A nanobody against Immunity protein 51

The target was Immunity protein 51, from Actinomycetes.

Target sequence: MFFEPDGASPVGFHGRDGSGFGETWSPLRLGIDQWQHAPVFPLRLIEPTPGKYSLLLEAGTTRVDDVIENLGHEPNGYFWEGVAQVLVGTEAPALEGRFSYDPEGGMFCAYGKDRGALEELGTLMATVATDADRARRLVATAEANGFEFDD

Starting nanobody, numbered sequentially along the chain: EVQLVESGGGLVKPGGSLRLSCAASGRTSGIYTMAWFRQAPGKEREFVSAINIFGVTHYADSVKGRFTISRDNAKNSLYLQMNSLRAEDTAVYYCAAWRRISGGTGEEAYEYWGQGTLVTVSS

Backbone model:
């Protein structure tokens, strides 16, 4: 049975329910398949069903969490969705429309059928998640232009 | 809830210039992308140009190098400078707005639309 994202969000557990109903690559069944799509730690790319991908970042796990807090933000899944939107809107406009977001407080999630777009997004987000100066500059640019993080 | 009002349309000769404006009013917070579309008589409405709140622009191939989109985020205003106008640029020009940063080129992405301003380029 094939799943397609609808206009809202995927049904059932998303991002947190890694258990596969017969799938061998669910997050709860840790294996090399989960890592074969990972762009750069701490972002993870998974394939919860064949041909559908999710890019994930667990909140509270990055080197820049303290920097984000010092900037007056919560480093939750909603903040990282904001980071993804700013990156797409400033550095990677070709990614526009190629995936959807479904974050939670504890986890960032982007999902879709376009694996390449999600890999590219993950690579960009990892550069922010591992570099305090880049994180500061991204937040400063976003806010100077009127973008509001939903953290 | 959001109103978009275009102005600046008119009659010009080929090779001439016009500057269109669009003022957004109402609940304008979170309008991150603004765009121009146009519709010539008997044709489907087509994308012209878009700009996001960071100033990143997109242009239809038919207008690249001749048209320049800009915006003033503080005033929630959108502009289109049209140079080197051609007869095929004759159309009603529409301002459109969207609550996402991305610069989608399909009209179905845009939530808010103005009433349009007519540009006529006489051959």
């Amino acid at each position: 049975m094939f799943f397609e994202p609808d206009g809202a969000s995927p049904v059932g557990f998303h991002g947190r329910d890694g258990s596969g109903f017969g799938e061998t690559w669910s997050p709860l069944r840790l294996g090399i398949d989960q890592w074969q799509h990972a762009p750069v730690f701490p972002l993870r790319l998974i394939e919860p069903t064949p041909g559908k991908y999710s890019l994930l970042l667990e909140a509270g796990t990055t080197r820049v969490d303290d920097v984000i807090e010092n900037l007056g933000h919560e480093p939750n899944g909603y903040f990282w969705e904001g980071v993804a939107q700013v990156l797409v809107g400033t550095e990677a406009p070709a990614l526009e429309g190629r995936f959807s977001y479904d974050p939670e407080g504890g986890m960032f999630c982007a999902y879709g059928k376009d694996r390449g777009a999600l890999e590219e997004l993950g690579t960009l987000m990892a550069t922010v998640a591992t570099d305090a100066d880049r994180a500061r500059r991204l937040v400063a640019t976003a806010e100077a232009n009127g973008f509001e993080f939903d953290d | 809830e959001v109103q978009l009002v275009e102005s600046g349309g008119g009659l010009v000769k080929p090779g001439g210039s016009l500057r269109l404006s669009c003022a957004a009013s109402g609940r304008t917070s979170g309008i991150y992308t603004m765009a121009w579309f146009r519709q010539a008589p008997g044709k489907e409405r087509e994308f012209v140009s878009a700009i996001n709140i960071f100033g990143v622009t997109h242009y239809a191939d038919s207008v690249k190098g001749r048209f320049t989109i800009s915006r003033d985020n503080a005033k929630n205003s959108l502009y289109l400078q049209m140079n080197s106008l051609r007869a095929e640029d004759t159309a009603v020009y529409y301002c459109a707005a969207w609550r996402r940063i991305s610069g989608g080129t399909g009209e179905e992405a845009y939530e808010y639309w103005g009433q349009g301003t007519l540009v006529t380029v006489s051959s």

All structures and binding outcomes described here were predicted by a model, and none was measured.

The first trial changed the binder's isoleucine 101 to valine, in CDR3, and predicted binding was weaker. Ile101 had rested against the target's Gln85, Gly89 and Phe147, whereas valine, a carbon shorter, only grazed Gln85 and Glu96. New contacts formed elsewhere, including a hydrogen bond from the binder's Tyr32 to the Gln85 backbone, but in this setting they apparently did not repay the lost packing. The starting design remained the incumbent, the best so far and the basis for the next change.

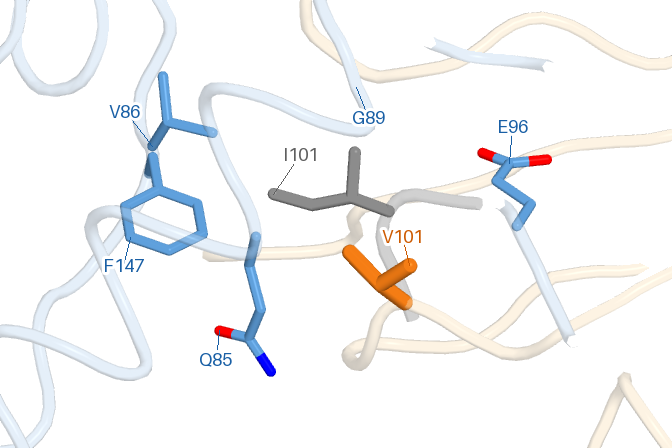
Isoleucine 101 to valine, with the old side chain in gray, the new one in orange, and the target's Gln85, Val86, Gly89, Glu96 and Phe147 in blue. Here and below, any dashes link polar atoms that lie close in one sampled model; the text follows the consensus of the predictions, so the two can differ.

Changing tyrosine 32 to glutamate, in CDR1, was predicted to destabilize the complex and was not kept. Both side chains lay against the target's Phe147, so the difference probably came from the kind of contact. A carboxylate is a poorer partner for a phenyl ring than another aromatic is, and it may also have been repelled by the target's nearby Glu148.

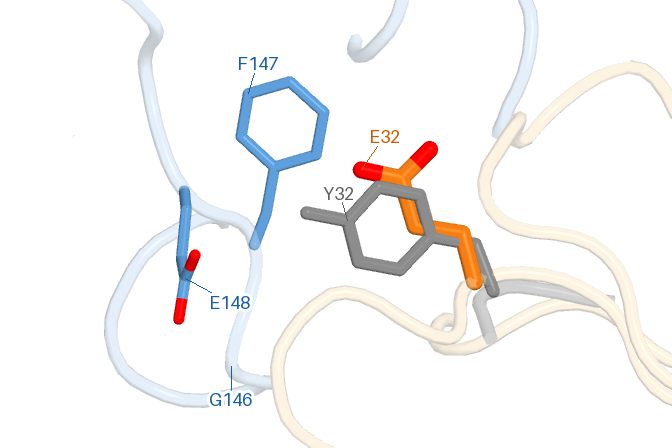
Tyrosine 32 to glutamate, beside the target's Gly146, Phe147 and Glu148.

The third trial combined isoleucine 101 to leucine with glycine 106 to leucine, both in CDR3, and computed binding stayed about level. Leu101 still met the target's Gln85 and Phe147 and exchanged Gly89 for Val86, a reasonable trade between side chains of equal size. Position 106 had no consistent target partner before or after. Neither change was carried forward.

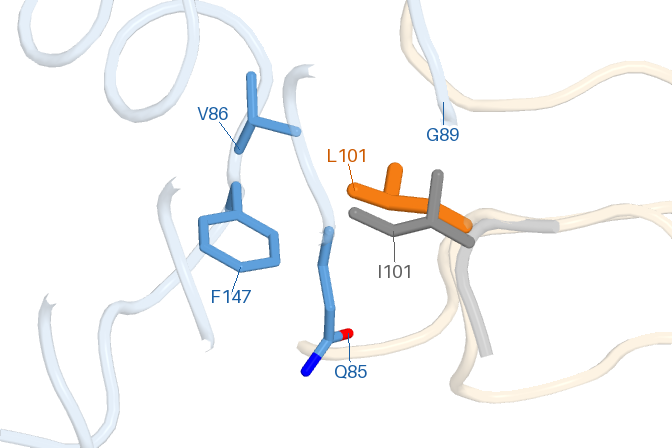
Isoleucine 101 to leucine, among the target's Gln85, Val86, Gly89 and Phe147.

With tryptophan 98 to leucine, near the start of CDR3, the design came out ahead in the prediction. Neither residue engaged the target steadily, but the binder's His58 gained contacts with the target's Pro93 and Glu96. The effect was presumably indirect, perhaps because removing a bulky ring let the loops settle differently. The Leu98 design became the incumbent.

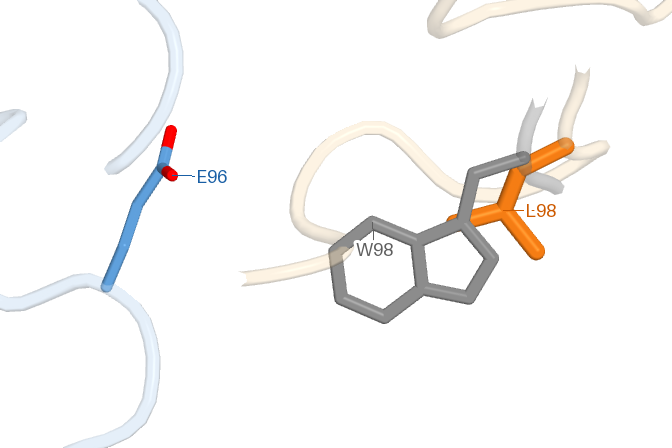
Tryptophan 98 to leucine, shown with the target's Glu96.

Next came serine 29 to histidine together with tyrosine 32 to leucine, both in CDR1, and computed binding went down. His29 only brushed the target's Glu148, as serine had. Leu32 still reached the target's Phe147 but could not make the hydrogen bond that Tyr32 formed with the Glu148 backbone in the incumbent. The binder's Ile53, His58 and Ile101 also lost some packing, although Ile53 picked up the target's Gly146. Losing the tyrosine seemed the likelier cause, though the changes were not tested apart, and both were dropped.

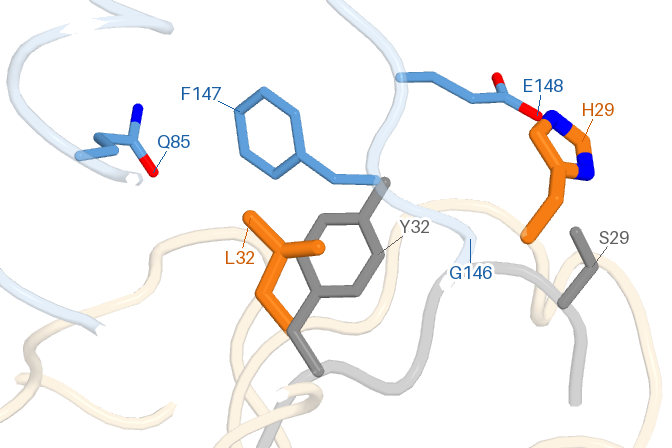
Serine 29 to histidine and tyrosine 32 to leucine, near the target's Gln85, Gly146, Phe147 and Glu148.

Valine 56 to methionine, in CDR2, left predicted binding essentially unchanged. Methionine leaned on the target's Pro93 just as valine had, while the binder's His58 lost its own contact with that proline. The longer hydrophobic side chain found no new partner, and the incumbent kept its valine.

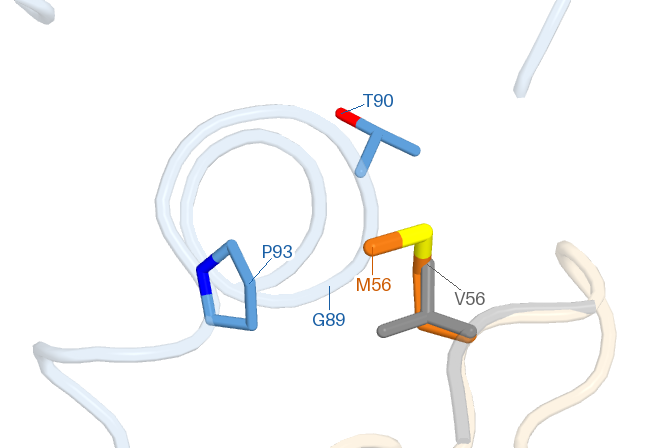
Valine 56 to methionine, alongside the target's Gly89, Thr90 and Pro93.

The seventh trial changed isoleucine 53 to proline, also in CDR2, and the result was expected to be a much weaker binder. Ile53 had covered the target's Asn145 and Phe147, but proline made only glancing contact with Asn145. Proline also restricts the backbone and may have distorted the loop. A new hydrogen bond from the backbone of the binder's Gly103 to the target's Glu96 did not compensate, and the change was discarded.

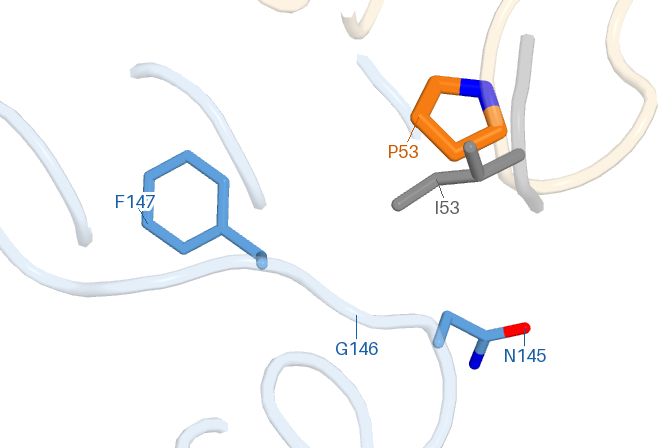
Isoleucine 53 to proline, facing the target's Asn145, Gly146 and Phe147.

When isoleucine 53 to serine was paired with valine 56 to serine, the design fell far behind in the prediction. The model could not place this binder reliably, so there were no new contacts to interpret. The original side chains had offered nonpolar surface to the target, Ile53 to Asn145 and Phe147 and Val56 to Pro93, and small polar serines probably could not replace it. The share of each change was unresolved, and the incumbent stood.

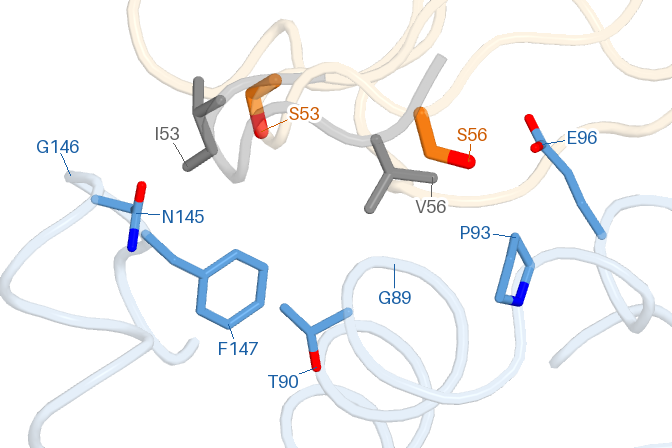
Isoleucine 53 to serine and valine 56 to serine, with target residues including Pro93, Asn145 and Phe147.

Serine 102 to asparagine, in CDR3, made no appreciable difference to computed binding. Asparagine kept serine's contact with the target's Glu96 and extended to Val88, and the backbone of the binder's Gly103 formed a hydrogen bond to Glu96. Meanwhile the binder's His58 stopped packing against Pro93 and Glu96. The gains and losses may simply have cancelled, and Ser102 stayed.

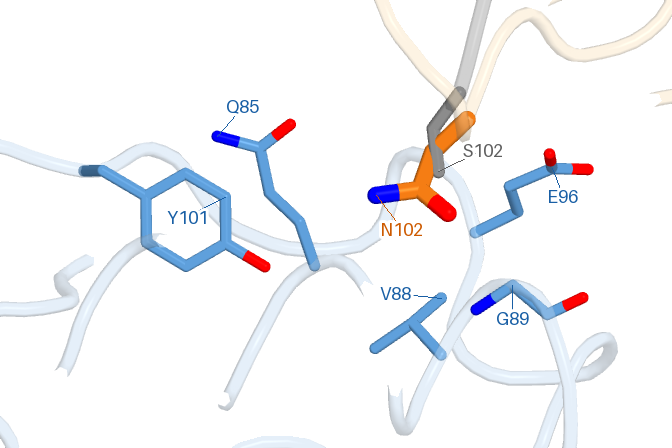
Serine 102 to asparagine, amid the target's Gln85, Val88, Gly89, Glu96 and Tyr101.

The tenth trial, serine 29 to isoleucine plus tyrosine 32 to phenylalanine, was predicted to destabilize the complex severely. No trustworthy binding geometry emerged. Phenylalanine lacks the hydroxyl that Tyr32 could offer the backbone of the target's Glu148, and isoleucine put a greasy group where serine had lightly touched that same acidic residue. Either change, or both, could have been responsible, and neither was retained.

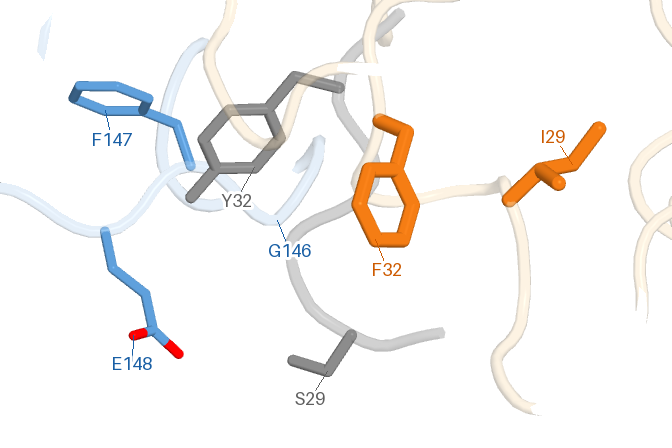
Serine 29 to isoleucine and tyrosine 32 to phenylalanine, by the target's Gly146, Phe147 and Glu148.

After phenylalanine 54 to glutamine, in CDR2, predicted binding was far weaker. The ring had nestled among the target's Val86, Gly89 and Thr90 on one helix and Ala142 and Asn145 on another. With glutamine, the binder's placement became uncertain. A flexible polar amide was presumably a poor substitute for a broad hydrophobic ring between those helices, and the incumbent kept Phe54.

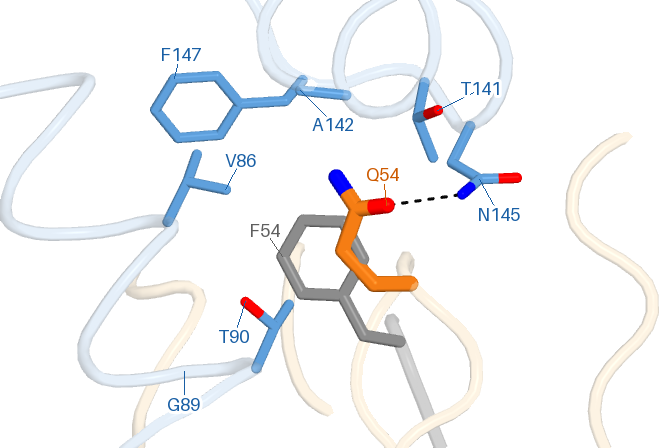
Phenylalanine 54 to glutamine, with target residues including Val86, Gly89, Thr90, Ala142 and Asn145.

Histidine 58 to isoleucine, further along CDR2, came out roughly even with the incumbent in the prediction and was not adopted. His58 had touched the target's Pro93 and Glu96 and hydrogen bonded to the latter, while isoleucine made no lasting contact. The binder's Ser102 gained a hydrogen bond to Glu96, which may have covered the loss. The histidine's contacts therefore looked dispensable.

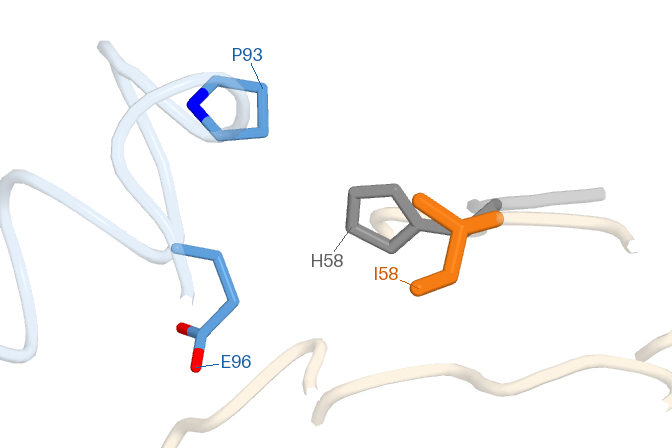
Histidine 58 to isoleucine, near the target's Pro93 and Glu96.

The thirteenth trial joined histidine 58 to lysine with isoleucine 101 to valine, and computed binding went up. The binder shifted on the target. Lys58 gave up the histidine's contacts, while Val101 let go of the target's Val86 and Phe147, stayed against Gln85 and hydrogen bonded to it through its own backbone. The binder's Tyr32 moved its hydrogen bond from the target's Glu148 backbone to that of Gln85. In CDR2, Ile53 traded the target's Phe147 for Gly146, and Phe54 traded Ala142 for Phe147.

The same valine had come out behind in the first trial, in a binder that still had Trp98 and His58. Its effect may have depended on those surroundings, or the lysine may have outweighed it, so neither change could be credited alone. Both joined Leu98 in the new incumbent.

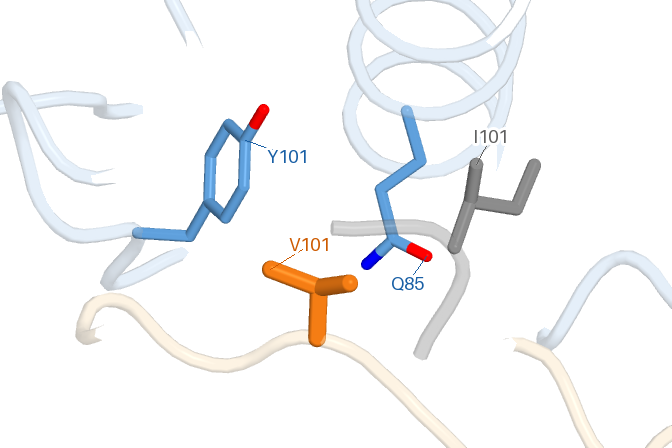
Isoleucine 101 to valine, with the old binder superimposed on the new pose and the target's Gln85 and Tyr101 drawn.

Serine 29 to lysine, made together with tyrosine 32 to leucine, gave a design expected to be a weaker binder. Lys29 replaced serine's hydrogen bond to the target's Glu148 with packing and a salt bridge. Leu32 kept the target's Phe147 but lost both the packing and the hydrogen bond at Gln85. The binder shifted again, and its Val101 lost the backbone bond to Gln85 while reaching the target's Val88 and Gly89. The binder's Asn73 also bonded to the target's Asn145 backbone. These gains seemed to be worth less than the hold on Gln85, and the incumbent was unchanged.

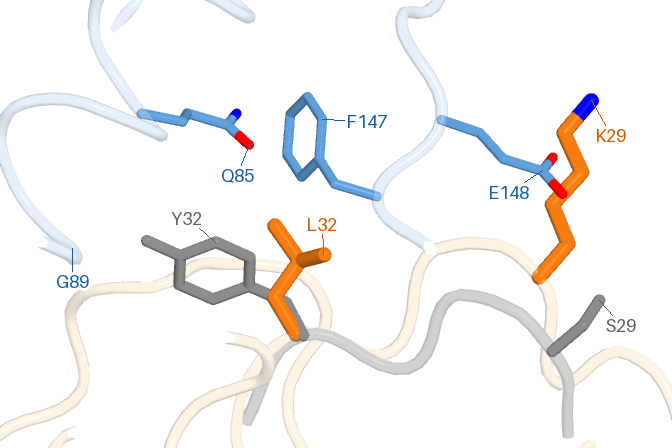
Serine 29 to lysine and tyrosine 32 to leucine, with the target's Gln85, Gly89, Phe147 and Glu148.

Changing leucine 98 to arginine was predicted to stabilize the complex, and the change was kept. Like tryptophan and leucine before it, arginine had no persistent contact with the target, and the gains appeared further along CDR3. The binder's Ser102 hydrogen bonded to the backbone of the target's Tyr101, and the backbone of the binder's Gly103 bonded to the target's Phe99 backbone and to its Ser100. Arginine may have favored a loop shape that lay along this stretch, although the contacts did not reveal how.

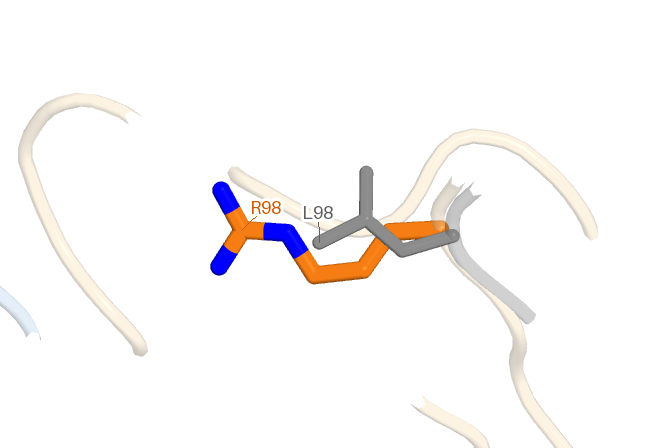
Leucine 98 to arginine, with no target residue close enough to be drawn.

That design was the best of the run, and its predicted binding was far stronger than that of the start, with a confidently modelled interface. Its net changes were histidine 58 to lysine, tryptophan 98 to arginine and isoleucine 101 to valine.

Final nanobody: EVQLVESGGGLVKPGGSLRLSCAASGRTSGIYTMAWFRQAPGKEREFVSAINIFGVTKYADSVKGRFTISRDNAKNSLYLQMNSLRAEDTAVYYCAARRRVSGGTGEEAYEYWGQGTLVTVSS

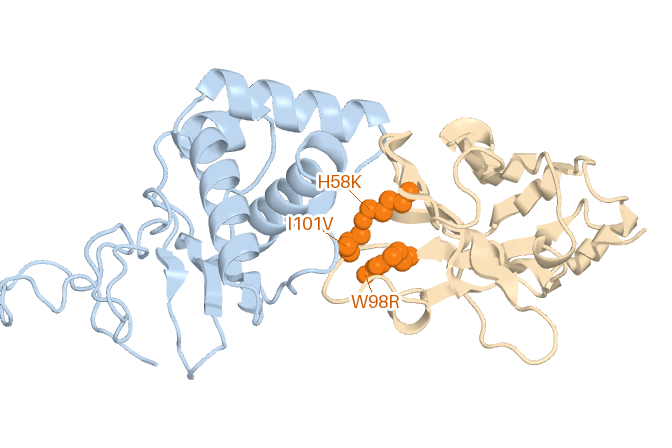
The whole final complex, with the target in pale blue, the binder in pale orange, and the side chains that differ from the start as orange spheres.

Against this target, the predictions favored an interface built around the binder's Tyr32, Ile53 and Phe54. Position 54 was best served by an aromatic ring against the target's Val86, Gly89, Thr90, Asn145 and Phe147, and position 53 by a branched hydrophobic side chain beside the target's Asn145. Position 32 favored tyrosine, probably because it could both lie against Phe147 and hydrogen bond to the target's backbone, finally at Gln85 and Gly89. Every design that replaced it fell behind, although most also changed position 29.

Around that core, the predictions favored hydrogen bonds, many involving backbone atoms. The binder's Asn52 bonded to the target's Gly89, its Ser29 and Arg100 to Glu148, its Val101 to Gln85, and its Ser102 and Gly103 to the target's loop from Phe99 to Tyr101. Binder position 98 preferred arginine to leucine and leucine to tryptophan, apparently indirectly. Position 56 accepted valine or methionine, position 58 needed no direct contact, and position 101 took aliphatic side chains, with valine coming out ahead only alongside Lys58 and with Trp98 already replaced. The changes to avoid, as far as the predictions went, were glutamine at 54, proline at 53, serines at 53 and 56 together, and giving up Tyr32, even with a new salt bridge nearby.